# Minibinder design against a Burkholderiales thiol reductase thioredoxin

Target, thiol reductase thioredoxin from Burkholderiales: MGSQAVPALPASQDRAWWVVCFCAQWCGVCREFRDAFDALAQQQPALRMAWVDVEDDEDIVGDLDVETFPTILVAGEGRVRFFGPVLPQMAVLARMVAVLQAGKDEGEADAAAQALFQRVLGSR

Starting binder: NEEENLKKIEKLLKDFQNWMRLMKKINSDDIEELRKEIMEFLEQLYEQMMEKYKDDEEMQELIKEAYEKMYEMMQEFLEENQ

The two are predicted to dock like this:
């Protein structure tokens, strides 16, 4: 663990929506993203949310090359629907999640992103 | 080295294109807001990549070329989605 606290998930895995933030704790842009992340969690308490510090949680991140921060993984029903960098703004994040939940995503996650998500789940 | 740098640039361009497509669905009919958000994203990517590779002049040149390409991609994308 070593990351921000995330509520334990029930065993009903295939229906959950996840939003996972990848950031560095001392990064100024990450502080702005933290506010957006917390605001979204308050606005949509049904979302499963996790904060992964790429320096503290190297076993989760592994060799995956995350070039810029913040980077977000959004998964629904066990499948990664988006993995990539984002603007650190709550309105953009909330709209992005809503579009992905409605099935209007155009981002395609590859096998590396799916494996990363499984590592996040396994670390819980 | 050069092969790895080009792979990173290709990933950057792909991420930018995918993000623009998603943002269009988010912003529906507000072209000026979409343009503003895409420019902010482009500059965020550029600034972080240039800082990360501040000691690598070869990579900096590739990043500058990628910035110009992303700007062209944005302009074409916005014209297609008016």

Every structure and every judgment about binding here came from computation, not from experiment.

## Around target Arg95

The first variant made Arg21Asn and Glu37Asp in the starting binder. Arg21, on helix 1, had no regular partner, while Glu37, on helix 2, formed a salt bridge with target Arg95. The pair was predicted to be deleterious. Asp37 lay against target Leu87, probably too short to reach the arginine, and some packing along target Pro85 to Leu87 disappeared.

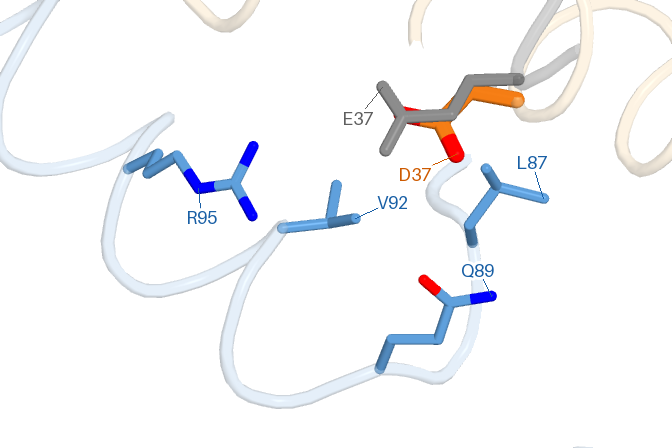
Glu37Asp near target Leu87 and Arg95, with the old side chain gray, the new one orange and target residues blue. Throughout, dashed lines are the polar contacts of just the one model drawn; the text counts only contacts that most of the models share.

Ile26Trp changed a binder loop residue resting on target Arg95 and Met96, and Phe41Val removed a helix 2 ring covering target Pro85, Val86 and Leu87. The prediction was deleterious. Val41 reached only Leu87, Trp26 traded Met96 for target Val92, and Arg95 lost two polar partners. Either a gap at position 41 or crowding at 26 could have been responsible.

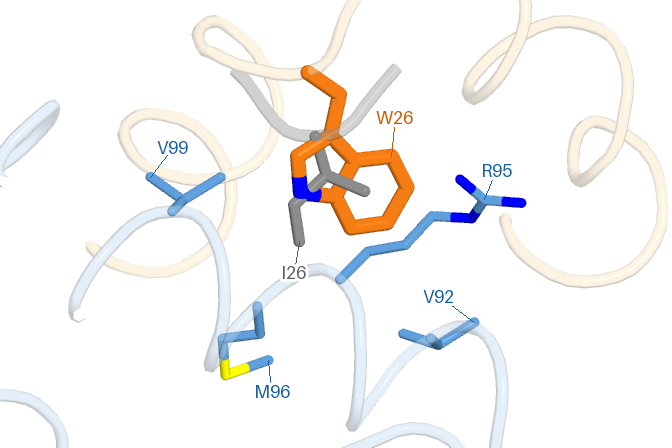
Ile26Trp beside target Val92, Arg95 and Met96.

Next came Ile26Tyr, Glu40Tyr and Tyr53His. Ile26 sat on target Arg95 and Met96; on helix 2, Glu40 touched target Leu87 and hydrogen-bonded to Gln89, and Tyr53 bonded to target Glu67. This too was predicted to be deleterious. His53 kept its bond, but Tyr40 lost Gln89 and Tyr26 exchanged Met96 for target Val99. The missing bond or a poorly accommodated loop aromatic may have contributed.

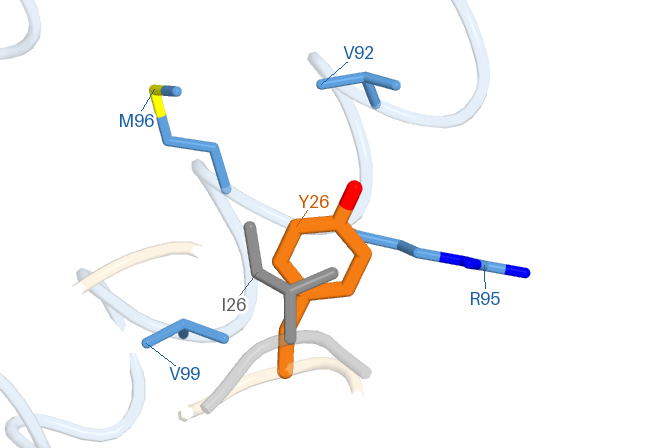
Ile26Tyr with target Arg95, Met96 and Val99.

## Target Glu67 and the ends of binder helix 1

Lys8Asn and Lys52His replaced a helix 1 lysine that grazed target Asp65 and Glu67 and a helix 2 lysine that formed a salt bridge with Glu67. The predicted effect was strongly deleterious. The binder could no longer be placed reliably, perhaps because this acidic target loop needed positive charge opposite it.

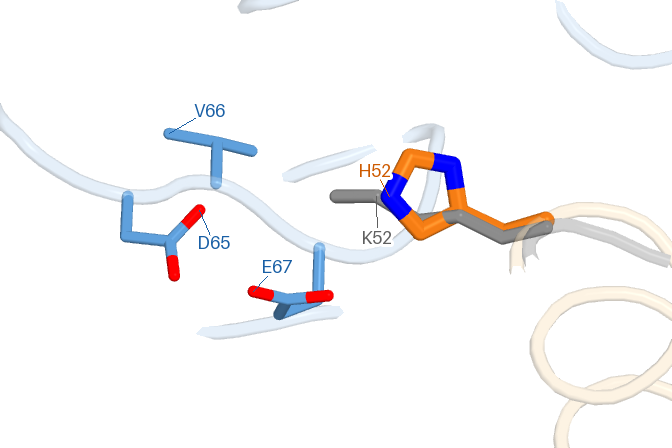
Lys52His overlaid on the earlier pose, near target Asp65 and Glu67.

Met23Gln and Ile26Val altered the end of helix 1 and the following loop, where Met23 touched target Val92 and Ile26 touched target Arg95 and Met96. The variant was predicted to be beneficial, and both mutations were carried forward. Gln23 took over from binder Asn27 in hydrogen-bonding to Arg95, while Val26 fitted against Arg95 and target Val99. A polar partner and a compact neighbor plausibly suited the arginine, though neither was tested alone.

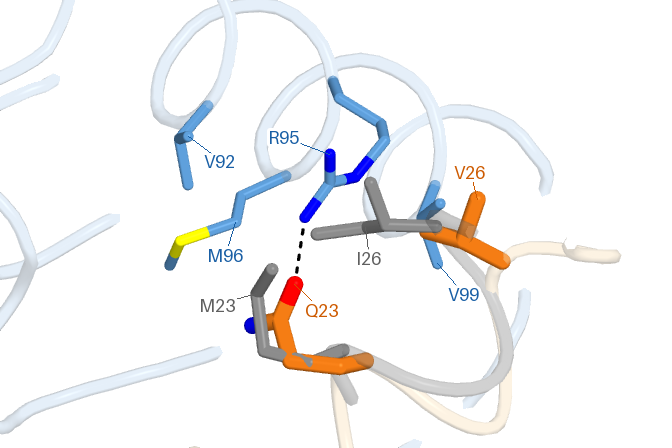
Met23Gln and Ile26Val facing target Val92, Arg95, Met96 and Val99.

## Target Phe82, the Val86 loop and their borders

In the new best design so far, Lys8 touched target Glu67, Leu22 on helix 1 met target Phe82 and Met96, and Gln44 on helix 2 bonded to the target's Val86 backbone. Combining Lys8Ala, Leu22Phe and Gln44Asn was predicted to be strongly deleterious. Ala8 lost contact, Phe22 additionally reached target Leu100, and Asn44 switched to target Thr68 and Phe69. The binder shifted, possibly through added bulk or lost charge.

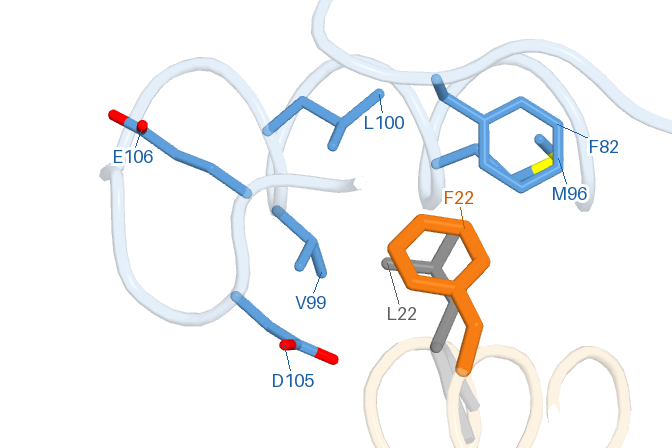
Leu22Phe among target Phe82, Met96 and Leu100.

Lys25Arg changed the helix 1 salt-bridge partner of target Glu106, and Gln44Tyr replaced the amide bonded to target Val86. Together they were predicted to be neutral and were not kept. Arg25 bonded to the backbone of target Val99; Tyr44 bonded to that of target Phe69 and spread over Pro70, Leu87 and Pro88. The new interactions apparently only balanced those surrendered.

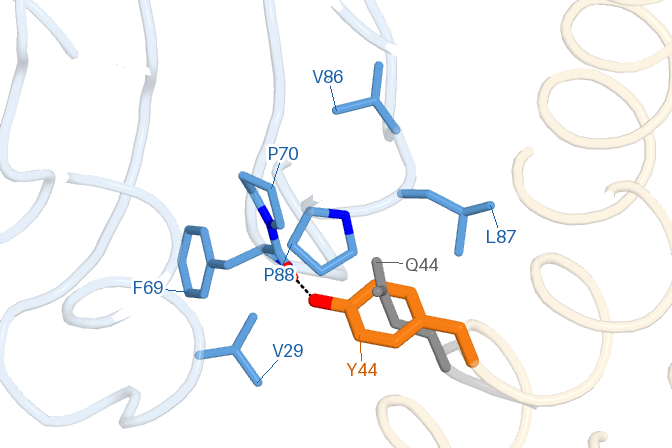
Gln44Tyr with target Phe69, Pro70, Val86, Leu87 and Pro88.

Asp15His, Leu22Lys and Glu40Met altered, respectively, contacts with target Pro85, with Phe82 and Met96, and with Gln89. A strongly deleterious prediction followed, without a trustworthy model of the complex. Placing a charge against two hydrophobic side chains was a likely cost, although the other mutations could have added to it.

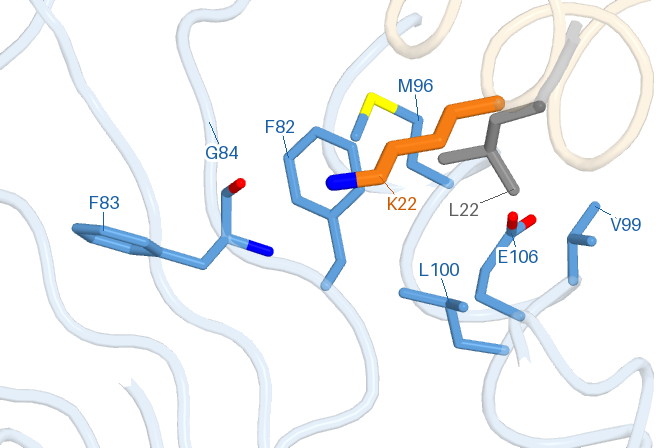
Leu22Lys superimposed on the earlier pose, near target Phe82 and Met96.

The reversion Gln23Met came with Lys25Asp and Phe41Tyr. Gln23 had bonded to target Arg95, Lys25 had paired with target Glu106, and Phe41 had covered target Pro85 to Leu87. The set was predicted to be strongly deleterious. Met23 returned to target Val92, Asp25 found no partner, and Tyr41 lost Pro85. Its hydroxyl may have disturbed helix 2, which also lost hydrogen bonds to target Val86 and Gln89.

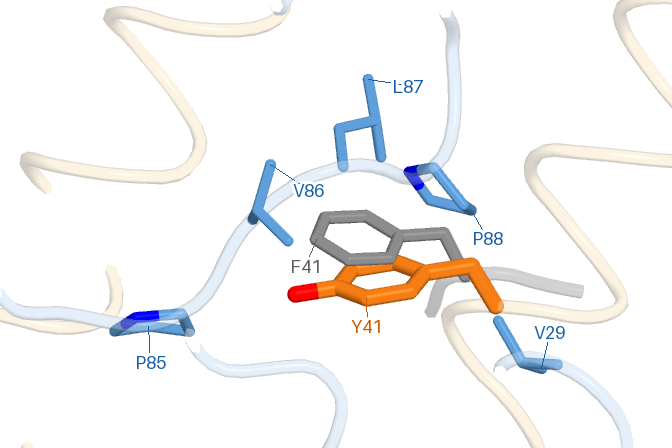
Phe41Tyr by target Pro85, Val86 and Leu87, with the old binder overlaid on the new pose.

Lys25Arg, Glu40Arg and Gln44Ala replaced the polar partners of target Glu106, Gln89 and Val86. Their predicted effect was deleterious. Arg25 again found target Val99, but Arg40 made no lasting contact and Ala44 only brushed target Leu87. Binder Glu37 also lost its bridge to target Arg95, so a loosened helix 2 was a plausible cause.

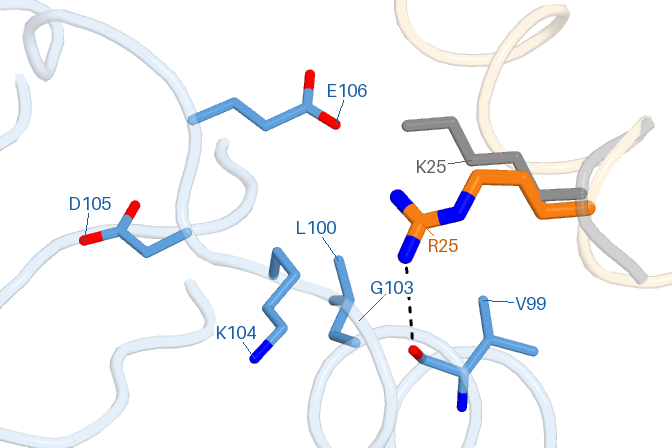
Lys25Arg near target Val99 and Glu106.

Leu22Ile reshaped the side chain on target Phe82 and Met96, while Gln44Glu charged the one bonded to target Val86. This pair was predicted to be deleterious. Ile22 kept both partners, whereas Glu44 merely skimmed target Val29 and Phe69. Losing the amide's hydrogen-bond donor could explain the result, though a poorer isoleucine fit was not excluded.

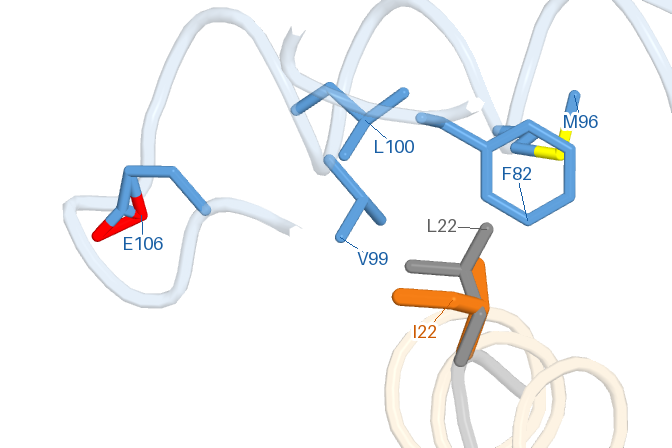
Leu22Ile against target Phe82 and Met96.

## The target loops bearing Phe69 and Gln89

Binder Lys8 lay against target Glu67, and Gln48, on helix 2, rested on target Thr68 while bonding to the Phe69 backbone. Lys8Gln with Gln48Met was predicted to be strongly deleterious. No dependable pose emerged. Methionine cannot reproduce the amide's hydrogen bonding and glutamine lacks lysine's charge, so both changes may have undermined the hold on this loop.

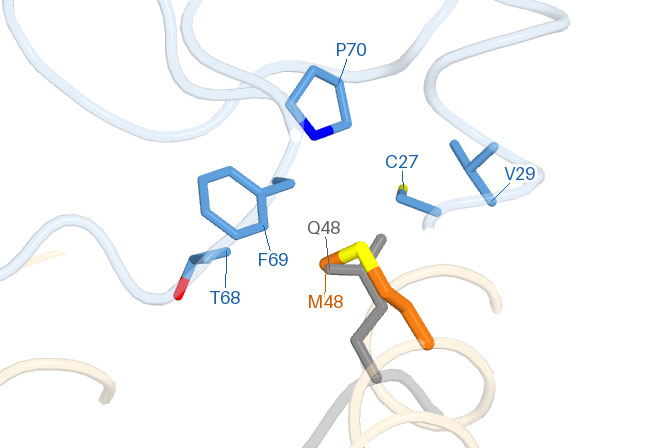
Gln48Met beside target Thr68 and Phe69.

Gln23Thr and Glu40Leu replaced the residues hydrogen-bonded to target Arg95 and Gln89. The prediction came out deleterious. Thr23 had no consistent contact, and Leu40 leaned on target Leu87. That hydrophobic contact seemingly did not repay two lost bonds.

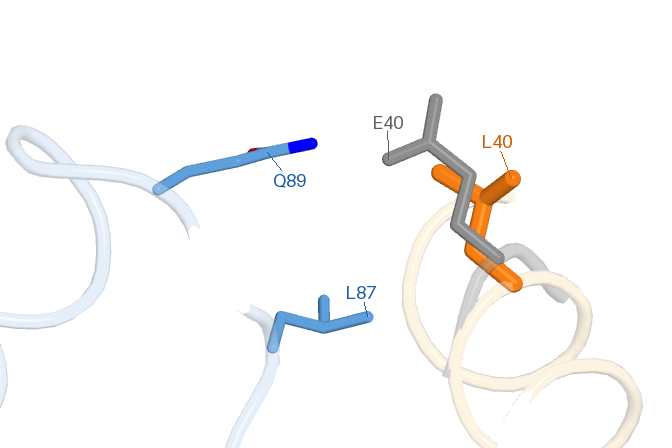
Glu40Leu with target Leu87 and Gln89.

## The patch at target Phe82 and Met96

Lys8Asn and Leu22Lys were then combined, changing one contact with target Glu67 and another with target Phe82 and Met96. The variant was predicted to be strongly deleterious, and its placement was uncertain. Net charge was unchanged, suggesting that location mattered: a lysine had effectively moved from an acidic surface to a hydrophobic one.

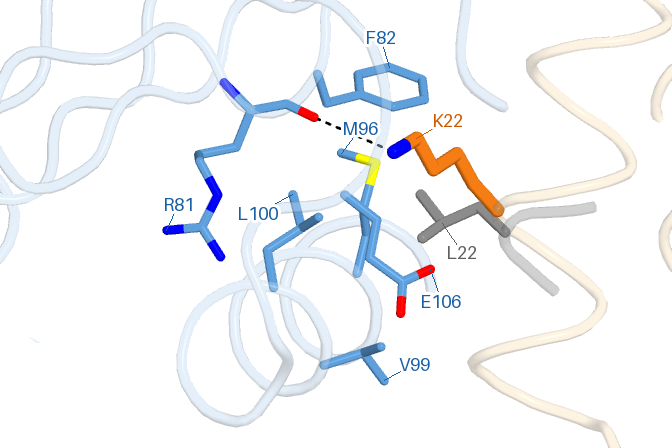
Leu22Lys near target Phe82, Met96 and Val99.

Leu22Val shortened the residue on target Phe82 and Met96, and Gln44Met replaced the partner of the target's Val86 backbone. Predicted to be beneficial, this became the best design so far. Val22 retained both contacts, Met44 lightly touched target Phe69 and Val86 to Pro88, and binder Lys8 gained salt bridges to target Asp65 and Glu67. The binder may have settled more favorably, but the local contacts did not explain the gain.

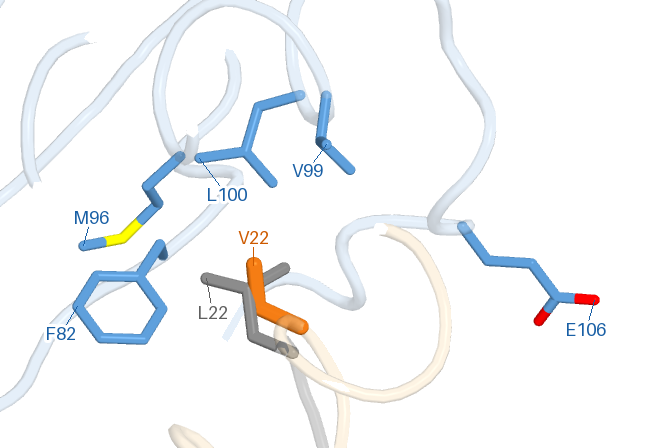
Leu22Val facing target Phe82 and Met96.

Lys11Thr and Val22Glu followed on helix 1, where Lys11 grazed target Asp65 and Val22 sat on target Phe82 and Met96. They were predicted to be strongly deleterious. Thr11 had no partner, Glu22 scarcely reached Phe82, and the binder moved, losing its Lys8 salt bridges. As with lysine, the hydrophobic patch probably disfavored a charge.

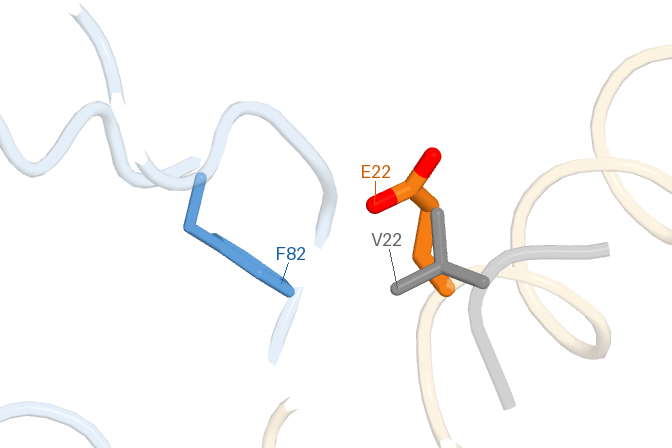
Val22Glu near target Phe82, with the old binder superimposed on the new pose.

## The charged edges of the interface

Arg21His and Gln48Gly replaced an arginine now paired with target Asp105 and the glutamine holding target Thr68 and Phe69. The predicted outcome was strongly deleterious. Neither new residue kept a contact, and binder Lys8 lost its bridges. Beyond those losses, glycine may have destabilized helix 2.

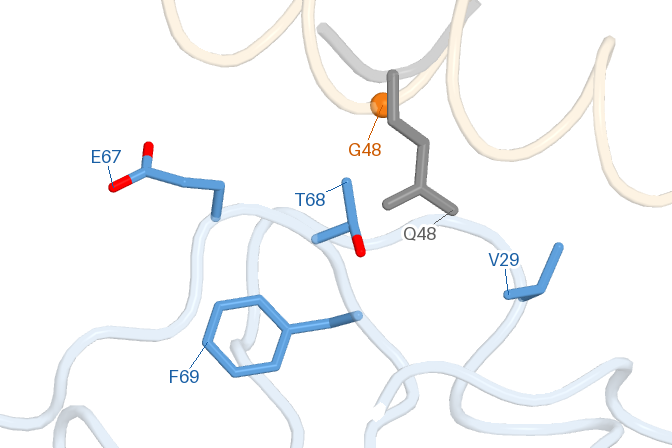
Gln48Gly opposite target Glu67, Thr68 and Phe69.

Lys25Asp, Lys52Arg and Glu79Lys spanned all three helices. Lys25 now touched target Val99, Lys104 and Asp105, Lys52 bridged to target Glu67, and Glu79 had no regular contact. The combination was predicted to be beneficial and was kept. Asp25 touched only Val99, Arg52 preserved the bridge, Lys79 remained unengaged, and binder Met44 settled onto target Leu87. Arginine may have suited Glu67 better, but the contacts gave no clear explanation.

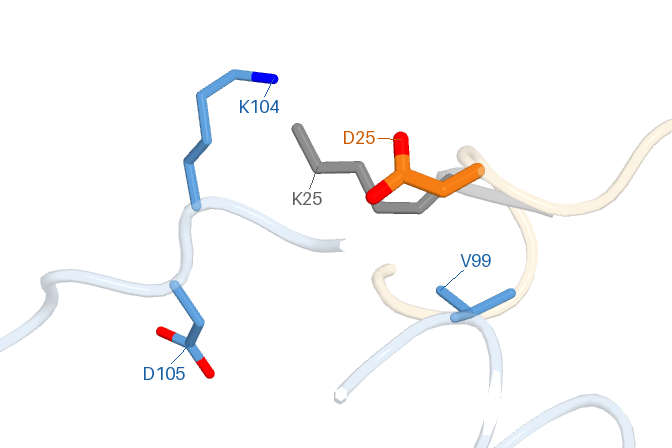
Lys25Asp beside target Val99, Lys104 and Asp105.

## The whole interface

That last variant was the best overall. It carried Leu22Val, Met23Gln, Lys25Asp, Ile26Val, Gln44Met, Lys52Arg and Glu79Lys, which together were predicted to be strongly beneficial relative to the start, with a confidently modelled interface.

Final binder: NEEENLKKIEKLLKDFQNWMRVQKDVNSDDIEELRKEIMEFLEMLYEQMMERYKDDEEMQELIKEAYEKMYEMMQEFLKENQ

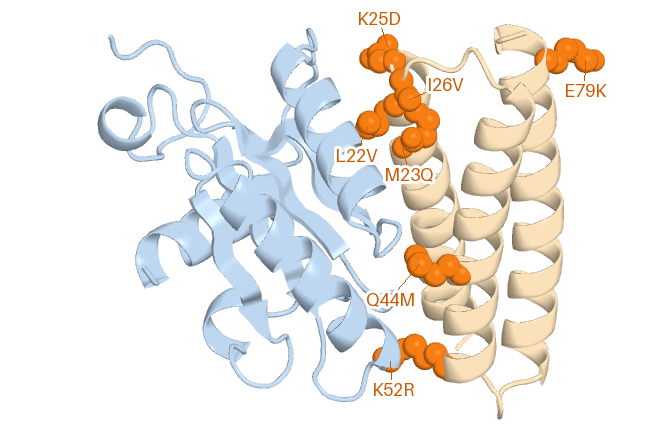
The final complex, with the target pale blue, the binder pale orange and side chains that differ from the start as orange spheres.

The predictions favored a hydrophobic center, with binder Trp19, Phe41 and Leu45 covering target Pro85 to Leu87 and a compact nonpolar residue at position 22 meeting target Phe82 and Met96. They also favored valine at binder position 26 alongside glutamine at 23, although that glutamine's hydrogen bond was absent from the final model, and methionine at 44 alongside valine at 22.

Around this center, the models preferred positive charge at binder positions 8 and 52, facing the target's Asp65 and Glu67 loop, and glutamine at 48 for the target's Phe69 backbone. Glutamate was preferred at binder position 37, where it reached target Arg95, and at 40, beside target Leu87 and Gln89.

The predictions argued against charge at binder position 22, large aromatics at 26, and replacement of Lys8, Glu40, Phe41 or Gln48. Every variant carried several mutations, so these preferences remained inferences from combinations: Lys25Asp appeared both in a variant predicted to be strongly deleterious and in the best design.